# Fitting a minibinder to a DUF2505 protein

The binder covers a patch of helices and loops on a DUF2505 family protein from Actinomycetes. Much of this surface is nonpolar, with several glycines and two lysines.

Target sequence: MPQFTVQLNVNGPASAVWALLTDDAFLEDLYRNRLQYVQWSVTARRTAPEGDLIREVALIPPMNAPAPVRKLLGSGFRETEESRFDPQQLTWTWRRIPSTMADKITEEGRVRVEEAADGSSRLIAETTIECKVFGVGGLMESTAEKHSRHDWETLGEALGQRLAEGTS

The 85-residue minibinder meets it with four strands and a loop.

Starting sequence: GDDDDDLGLEPIGEDDLEDEDFRARIIAYVDPDDDEPYVRIQHRDDDGDEDDFIVHVPFEDFDFDDGTDEEPLERFRRRRRRRRR

Predicted complex (target, then binder):
Amino acid sequence: MPQFTVQLNVNGPASAVWALLTDDAFLEDLYRNRLQYVQWSVTARRTAPEGDLIREVALIPPMNAPAPVRKLLGSGFRETEESRFDPQQLTWTWRRIPSTMADKITEEGRVRVEEAADGSSRLIAETTIECKVFGVGGLMESTAEKHSRHDWETLGEALGQRLAEGTS
Amino acid sequence: GDDDDDLGLEPIGEDDLEDEDFRARIIAYVDPDDDEPYVRIQHRDDDGDEDDFIVHVPFEDFDFDDGTDEEPLERFRRRRRRRRR
């Protein structure tokens, strides 16, 4: 099972981290300006009766991949991300549906936010990436994992910077 | 065919990939000199644009999932063990 975990330590309380993870303007700035996504746009947002936030995002990532990956994904490659945020458990689950090869590609994950005794936060992001394409599926998986780790690490940095600015 | 022979690569498997927006034939090879895997992609999209290219796939990223009882990678590994003896 191609699953990996990224742990991010963020100097701020879990409630503040959680607020930023559900702040569309913060995330749009992160993805568009720091991660250079061509598109990151919230296309649906609602609160379920139990209080969970349900969000859909249309996204077009920067295509920084080896030639076989770029060719198979195509110049029109895009994704829809479906997310559910559980504010009682501070748990975010998500799934990305690609515009091509949706029956071959799985990209999904779960993030939980925990508060440490010193008042800082830990985010644990568990991600599953699987690509069932003969010959190149493993390359597609490893390429996506590398980019995903970079995206998570950049999120951790952005969270820390924003919390330092917002606490003054 | 002749292009494969010219490059000195041995074919070890192939599969078709069909999607809503394109079709592709994916052919796996091994370089008999160093046992490294390569993949040739013969790609045609809905607009009729065609591409045919070959690329090295790092061994750790090389994976087959074609549903057969004998994995092409296992055939490749058996061949590699014979040569290194």

All structures and binding effects here are computed rather than measured. Each step makes one or two substitutions in the running best, the top binder so far.

## The fourth strand and the loop beyond it

Binder D51 forms a salt bridge with target K71. Should D to Y at position 51 be a priority? No, predicted binding falls. Tyrosine still lies against K71 but cannot pair with its charge, which probably explains the drop. Binder D19 also loses its hydrogen bond to target T100.

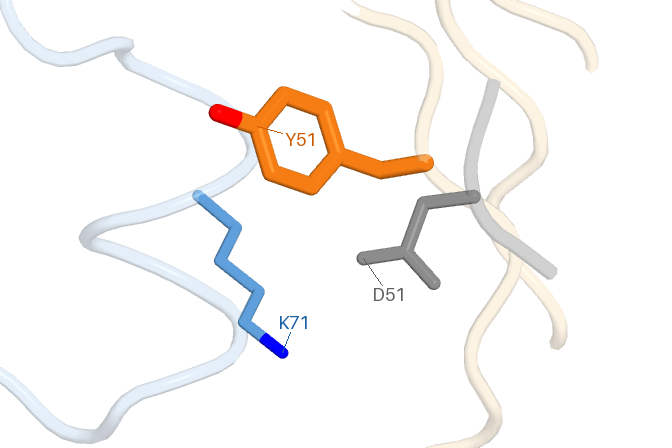
D to Y at position 51 beside target K71, with the old side chain gray, the new one orange and the target blue. In every panel, a dashed line is a polar contact in that particular model; only those that persist from model to model count as bonds in the text.

Binder D61 touches target G138 and hydrogen-bonds to S142 and the L139 backbone. How does binding shift with D to L at position 61? It shifts upward in the prediction, and L61 is carried forward. Leucine gives up both bonds but rests against all three residues, suggesting that this helix rewards nonpolar cover.

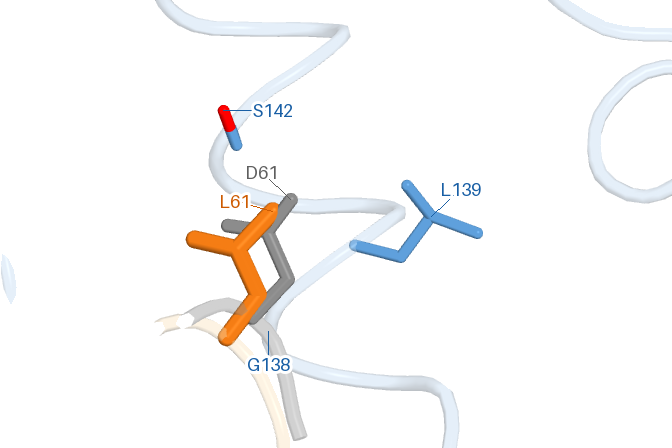
D to L at position 61, with target G138, L139 and S142.

On the fourth strand, binder V55 sits against target P68. Is V to H at position 55 worth making? Probably not; binding is predicted to fall sharply. The binder cannot be placed reliably, so we can only infer that a larger, polar ring fits poorly beside the proline.

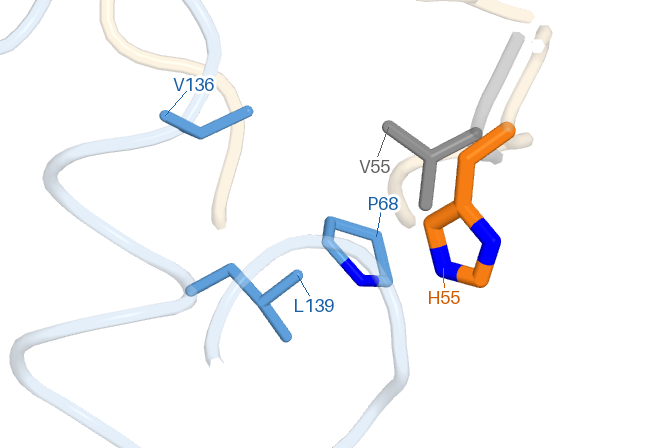
V to H at position 55, with target P68, V136 and L139.

Binder L61 covers target G138, L139 and S142. Does L to E at position 61 bind better or worse? Worse, by prediction. Glutamate restores a hydrogen bond to S142, but the cost of bringing a charge back beside L139 probably outweighs it.

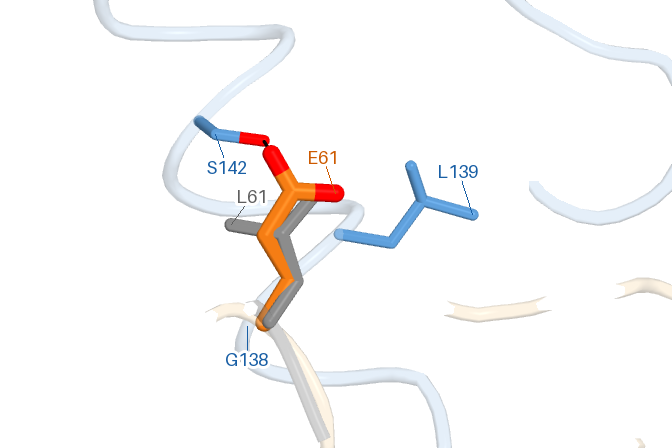
L to E at position 61, with target G138, L139 and S142.

## The binder's loops and their surroundings

Binder D21 grazes target S99, while binder T68 has no lasting contact. Which ranks higher, the running best or D to G at position 21 with T to V at position 68? The running best is predicted to bind far more strongly. The variant's placement is uncertain. Glycine may loosen its loop, but the two effects cannot be separated.

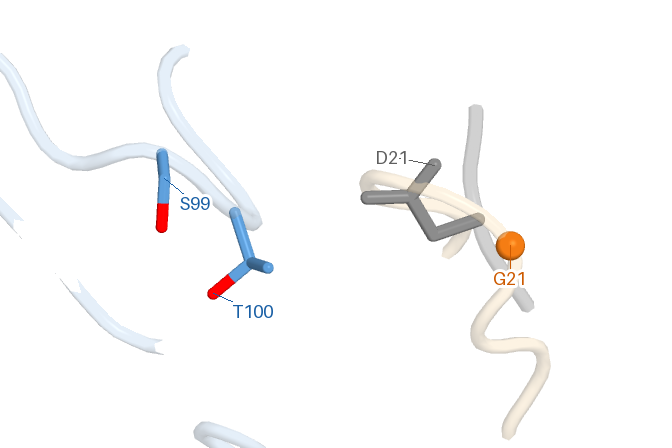
D to G at position 21, laid onto the earlier design's pose, with target S99 and T100.

Binder D51 pairs with target K71, and binder F62 lies over target G135. Would D to W at position 51 with F to M at position 62 help? Probably not; modelled binding is far worse. Tryptophan meets K71 without a salt bridge, and methionine hardly reaches G135. Either loss could matter.

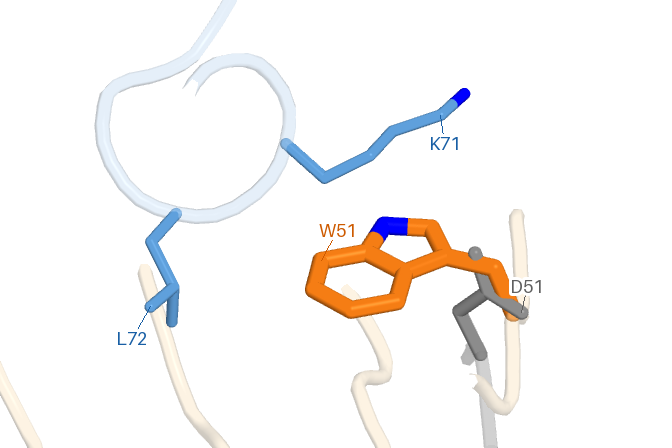
D to W at position 51, with target K71 and L72.

Binder V57 only brushes target G135, V136 and L139. Does V to A at position 57 deserve priority? No, expected binding drops. Alanine makes no consistent contact, and binder D19 and F22 lose interactions with target M101. The valine may help seat the loop.

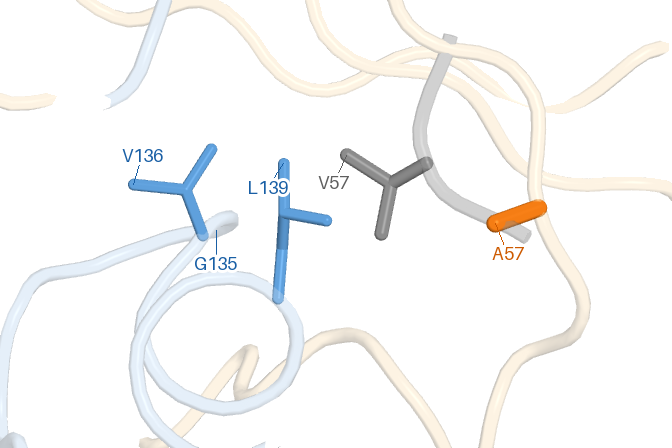
V to A at position 57, with target G135, V136 and L139.

## Around target F134 and G135

Binder F64 leans on target F134. Which way does F to W at position 64 move binding? Steeply downward, in the prediction. The binder shifts, tryptophan finds no stable contact, and binder D63 loses its backbone hydrogen bond to target G135. The larger ring probably lacks room.

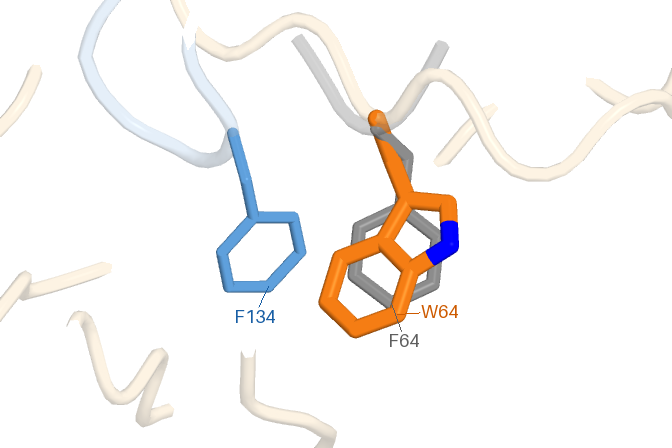
F to W at position 64, with target F134.

Binder I26 meets target F134 from the second strand. Is I to V at position 26 worthwhile? Probably not; a large loss of binding is predicted. One carbon smaller, valine only skims F134, which suggests that a close fit matters here.

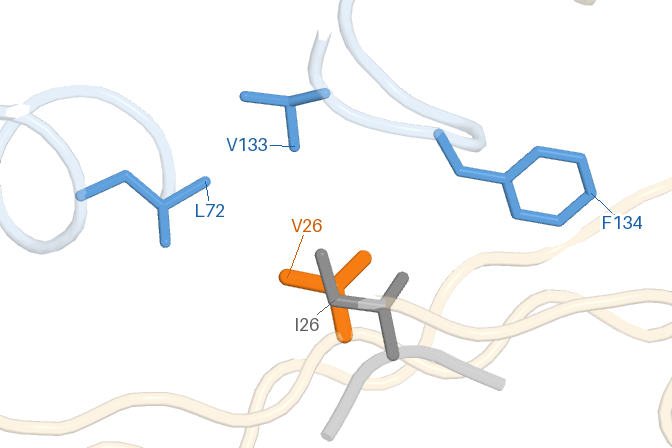
I to V at position 26, with target L72, V133 and F134.

While binder I26 contacts target F134, the third strand's V39 contacts target G135 and V136. Is binding better or worse with I to F at position 26 and V to Y at position 39? It is computed to be far worse. No dependable arrangement emerges, perhaps because the rings crowd the target loop.

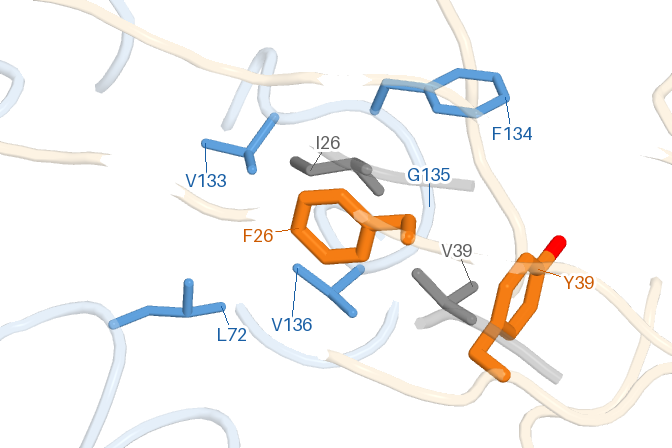
I to F at position 26 and V to Y at position 39, with target L72 and V133 through V136.

Binder F62 covers target G135. How does F to D at position 62 rank against the running best? Far lower in predicted binding. Aspartate has no sustained contact, and the binder moves. Glycine leaves its backbone exposed, which probably suits a flat ring better than a short, charged group.

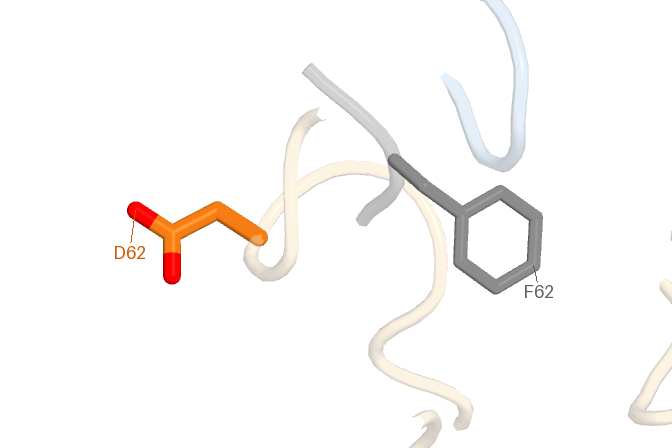
F to D at position 62, with the old binder laid onto the new pose.

Binder A28 touches target F134, and binder V39 touches target G135 and V136. Would A to Y at position 28 with V to M at position 39 improve things? Probably not; predicted binding is much weaker. There is no trustworthy pose to inspect, though both side chains grow, so crowding is plausible.

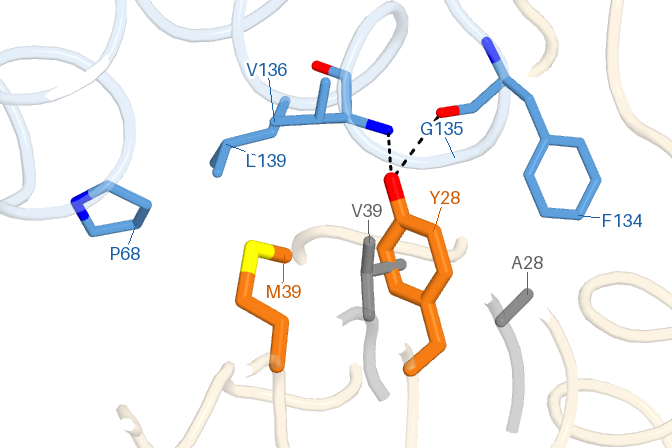
A to Y at position 28 and V to M at position 39, with target P68, F134, G135, V136 and L139.

## The first strand and contacts across the interface

Binder E14 lightly touches target F134, as binder H43 does target K71 and L72. Should you prioritize E to R at position 14 with H to Y at position 43? No, predicted binding falls. Arginine stays marginal, tyrosine settles against K71, and binder D49 gains a salt bridge to that lysine. These contacts do not explain the loss.

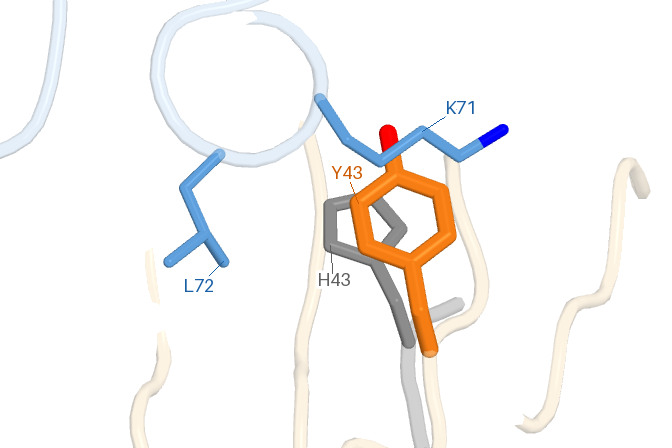
H to Y at position 43, with target K71 and L72.

Binder G13 just reaches target F134. How does binding respond to G to L at position 13? The prediction shifts far downward. The binder has no reliable placement; there may be no space for a bulky side chain here.

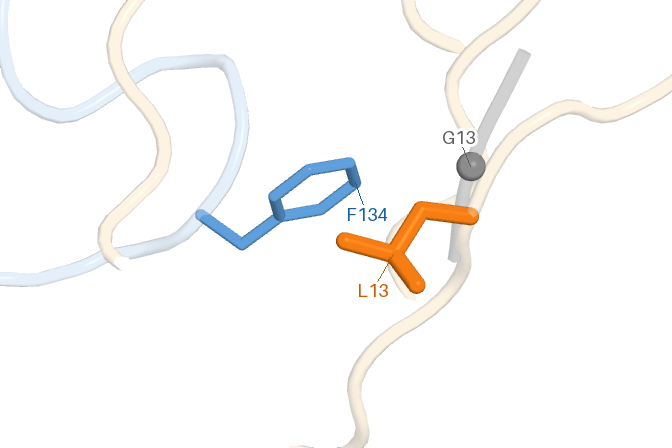
G to L at position 13, with target F134.

Binder E14 grazes target F134, and binder F64 presses against it. Is E to R at position 14 with F to L at position 64 worth it? Not for binding; little change is expected, and the running best stays. Arginine remains peripheral while leucine keeps the F134 contact, so position 64 apparently need not be aromatic.

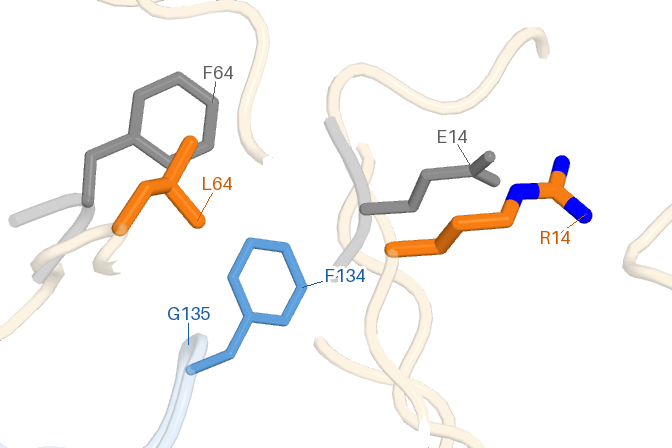
E to R at position 14 and F to L at position 64, with target F134 and G135.

Binder D19 touches target T100 and hydrogen-bonds to the M101 backbone; binder T68 has no regular partner. Does D to Q at position 19 with T to V at position 68 bind better or worse? Better, by prediction, and both are carried forward. Glutamine keeps the bond and lies against M101, while valine brushes target F134. Removing a charge or adding nonpolar contact could help, but neither substitution is tested alone.

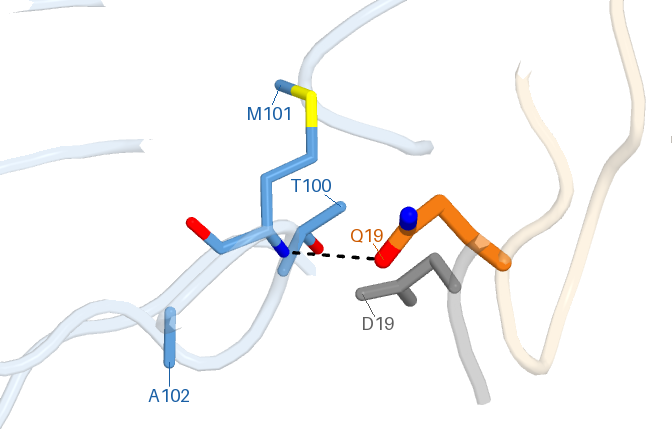
D to Q at position 19, with target T100, M101 and A102.

Binder V55 meets target P68, and binder L61 covers target G138, L139 and S142. Which is stronger, the running best or V to T at position 55 with L to F at position 61? The prediction favors the running best. Threonine still touches P68, while phenylalanine gains a backbone hydrogen bond to G138 but loses L139. That loss, or a hydroxyl beside the proline, may be responsible.

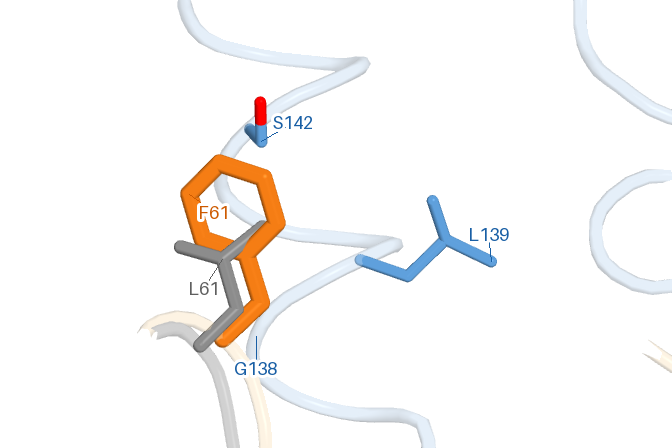
L to F at position 61, with target G138, L139 and S142.

Binder L17 contacts target M101 and K104, and binder F53 spans target A67, P68 and K71. Would L to R at position 17 with F to Y at position 53 make a better binder? Probably not; computed binding is far worse. The pose is unresolved. Arginine might repel K104, or tyrosine's hydroxyl might be buried without a partner.

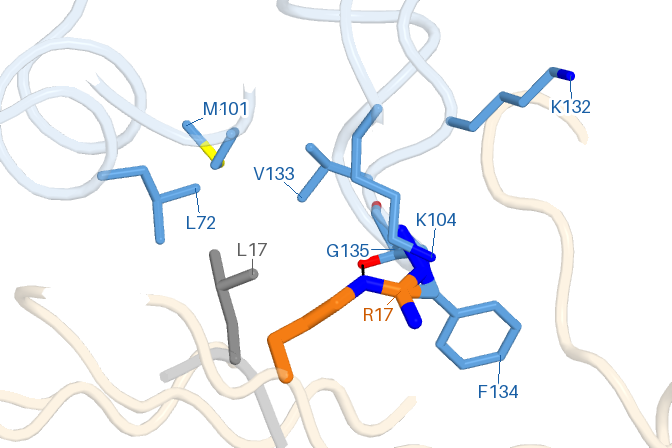
L to R at position 17, with target residues including M101, K104 and V133.

## The whole interface

The best design carries D to L at position 61, D to Q at position 19 and T to V at position 68. It is predicted to bind far better than the start, with a confidently modelled interface.

Final sequence: GDDDDDLGLEPIGEDDLEQEDFRARIIAYVDPDDDEPYVRIQHRDDDGDEDDFIVHVPFELFDFDDGVDEEPLERFRRRRRRRRR

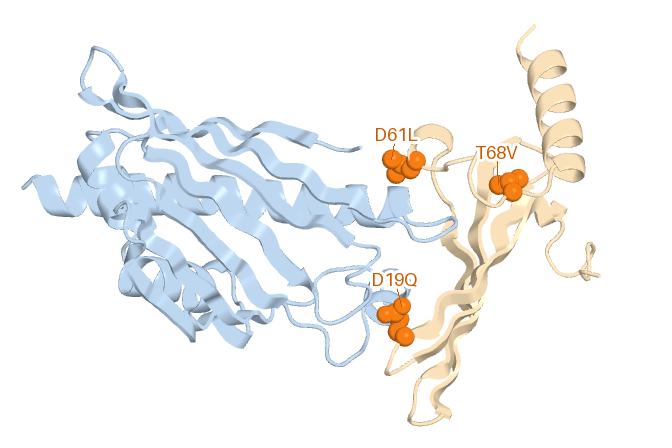
The final complex, with the target pale blue, the binder pale orange and side chains that differ from the start as orange spheres.

The predictions favor a closely fitted nonpolar face. Binder I26, A28, V39 and F62 surround the target's F134 to V136 loop, while binder F22, I41, F53 and V55 cover the helix bearing P68 and L72. Binder L17 meets target M101, and leucine suits position 61 better than either acid.

Among polar contacts, they favor keeping binder D51 opposite target K71 and a hydrogen bond from position 19 to the target's M101 backbone, with Q19 doing well alongside V68. They argue against trimming I26 or V57, placing histidine at 55 or aspartate at 62, and adding bulk around target F134, whether singly at binder positions 13 and 64 or in pairs involving 26, 28 and 39.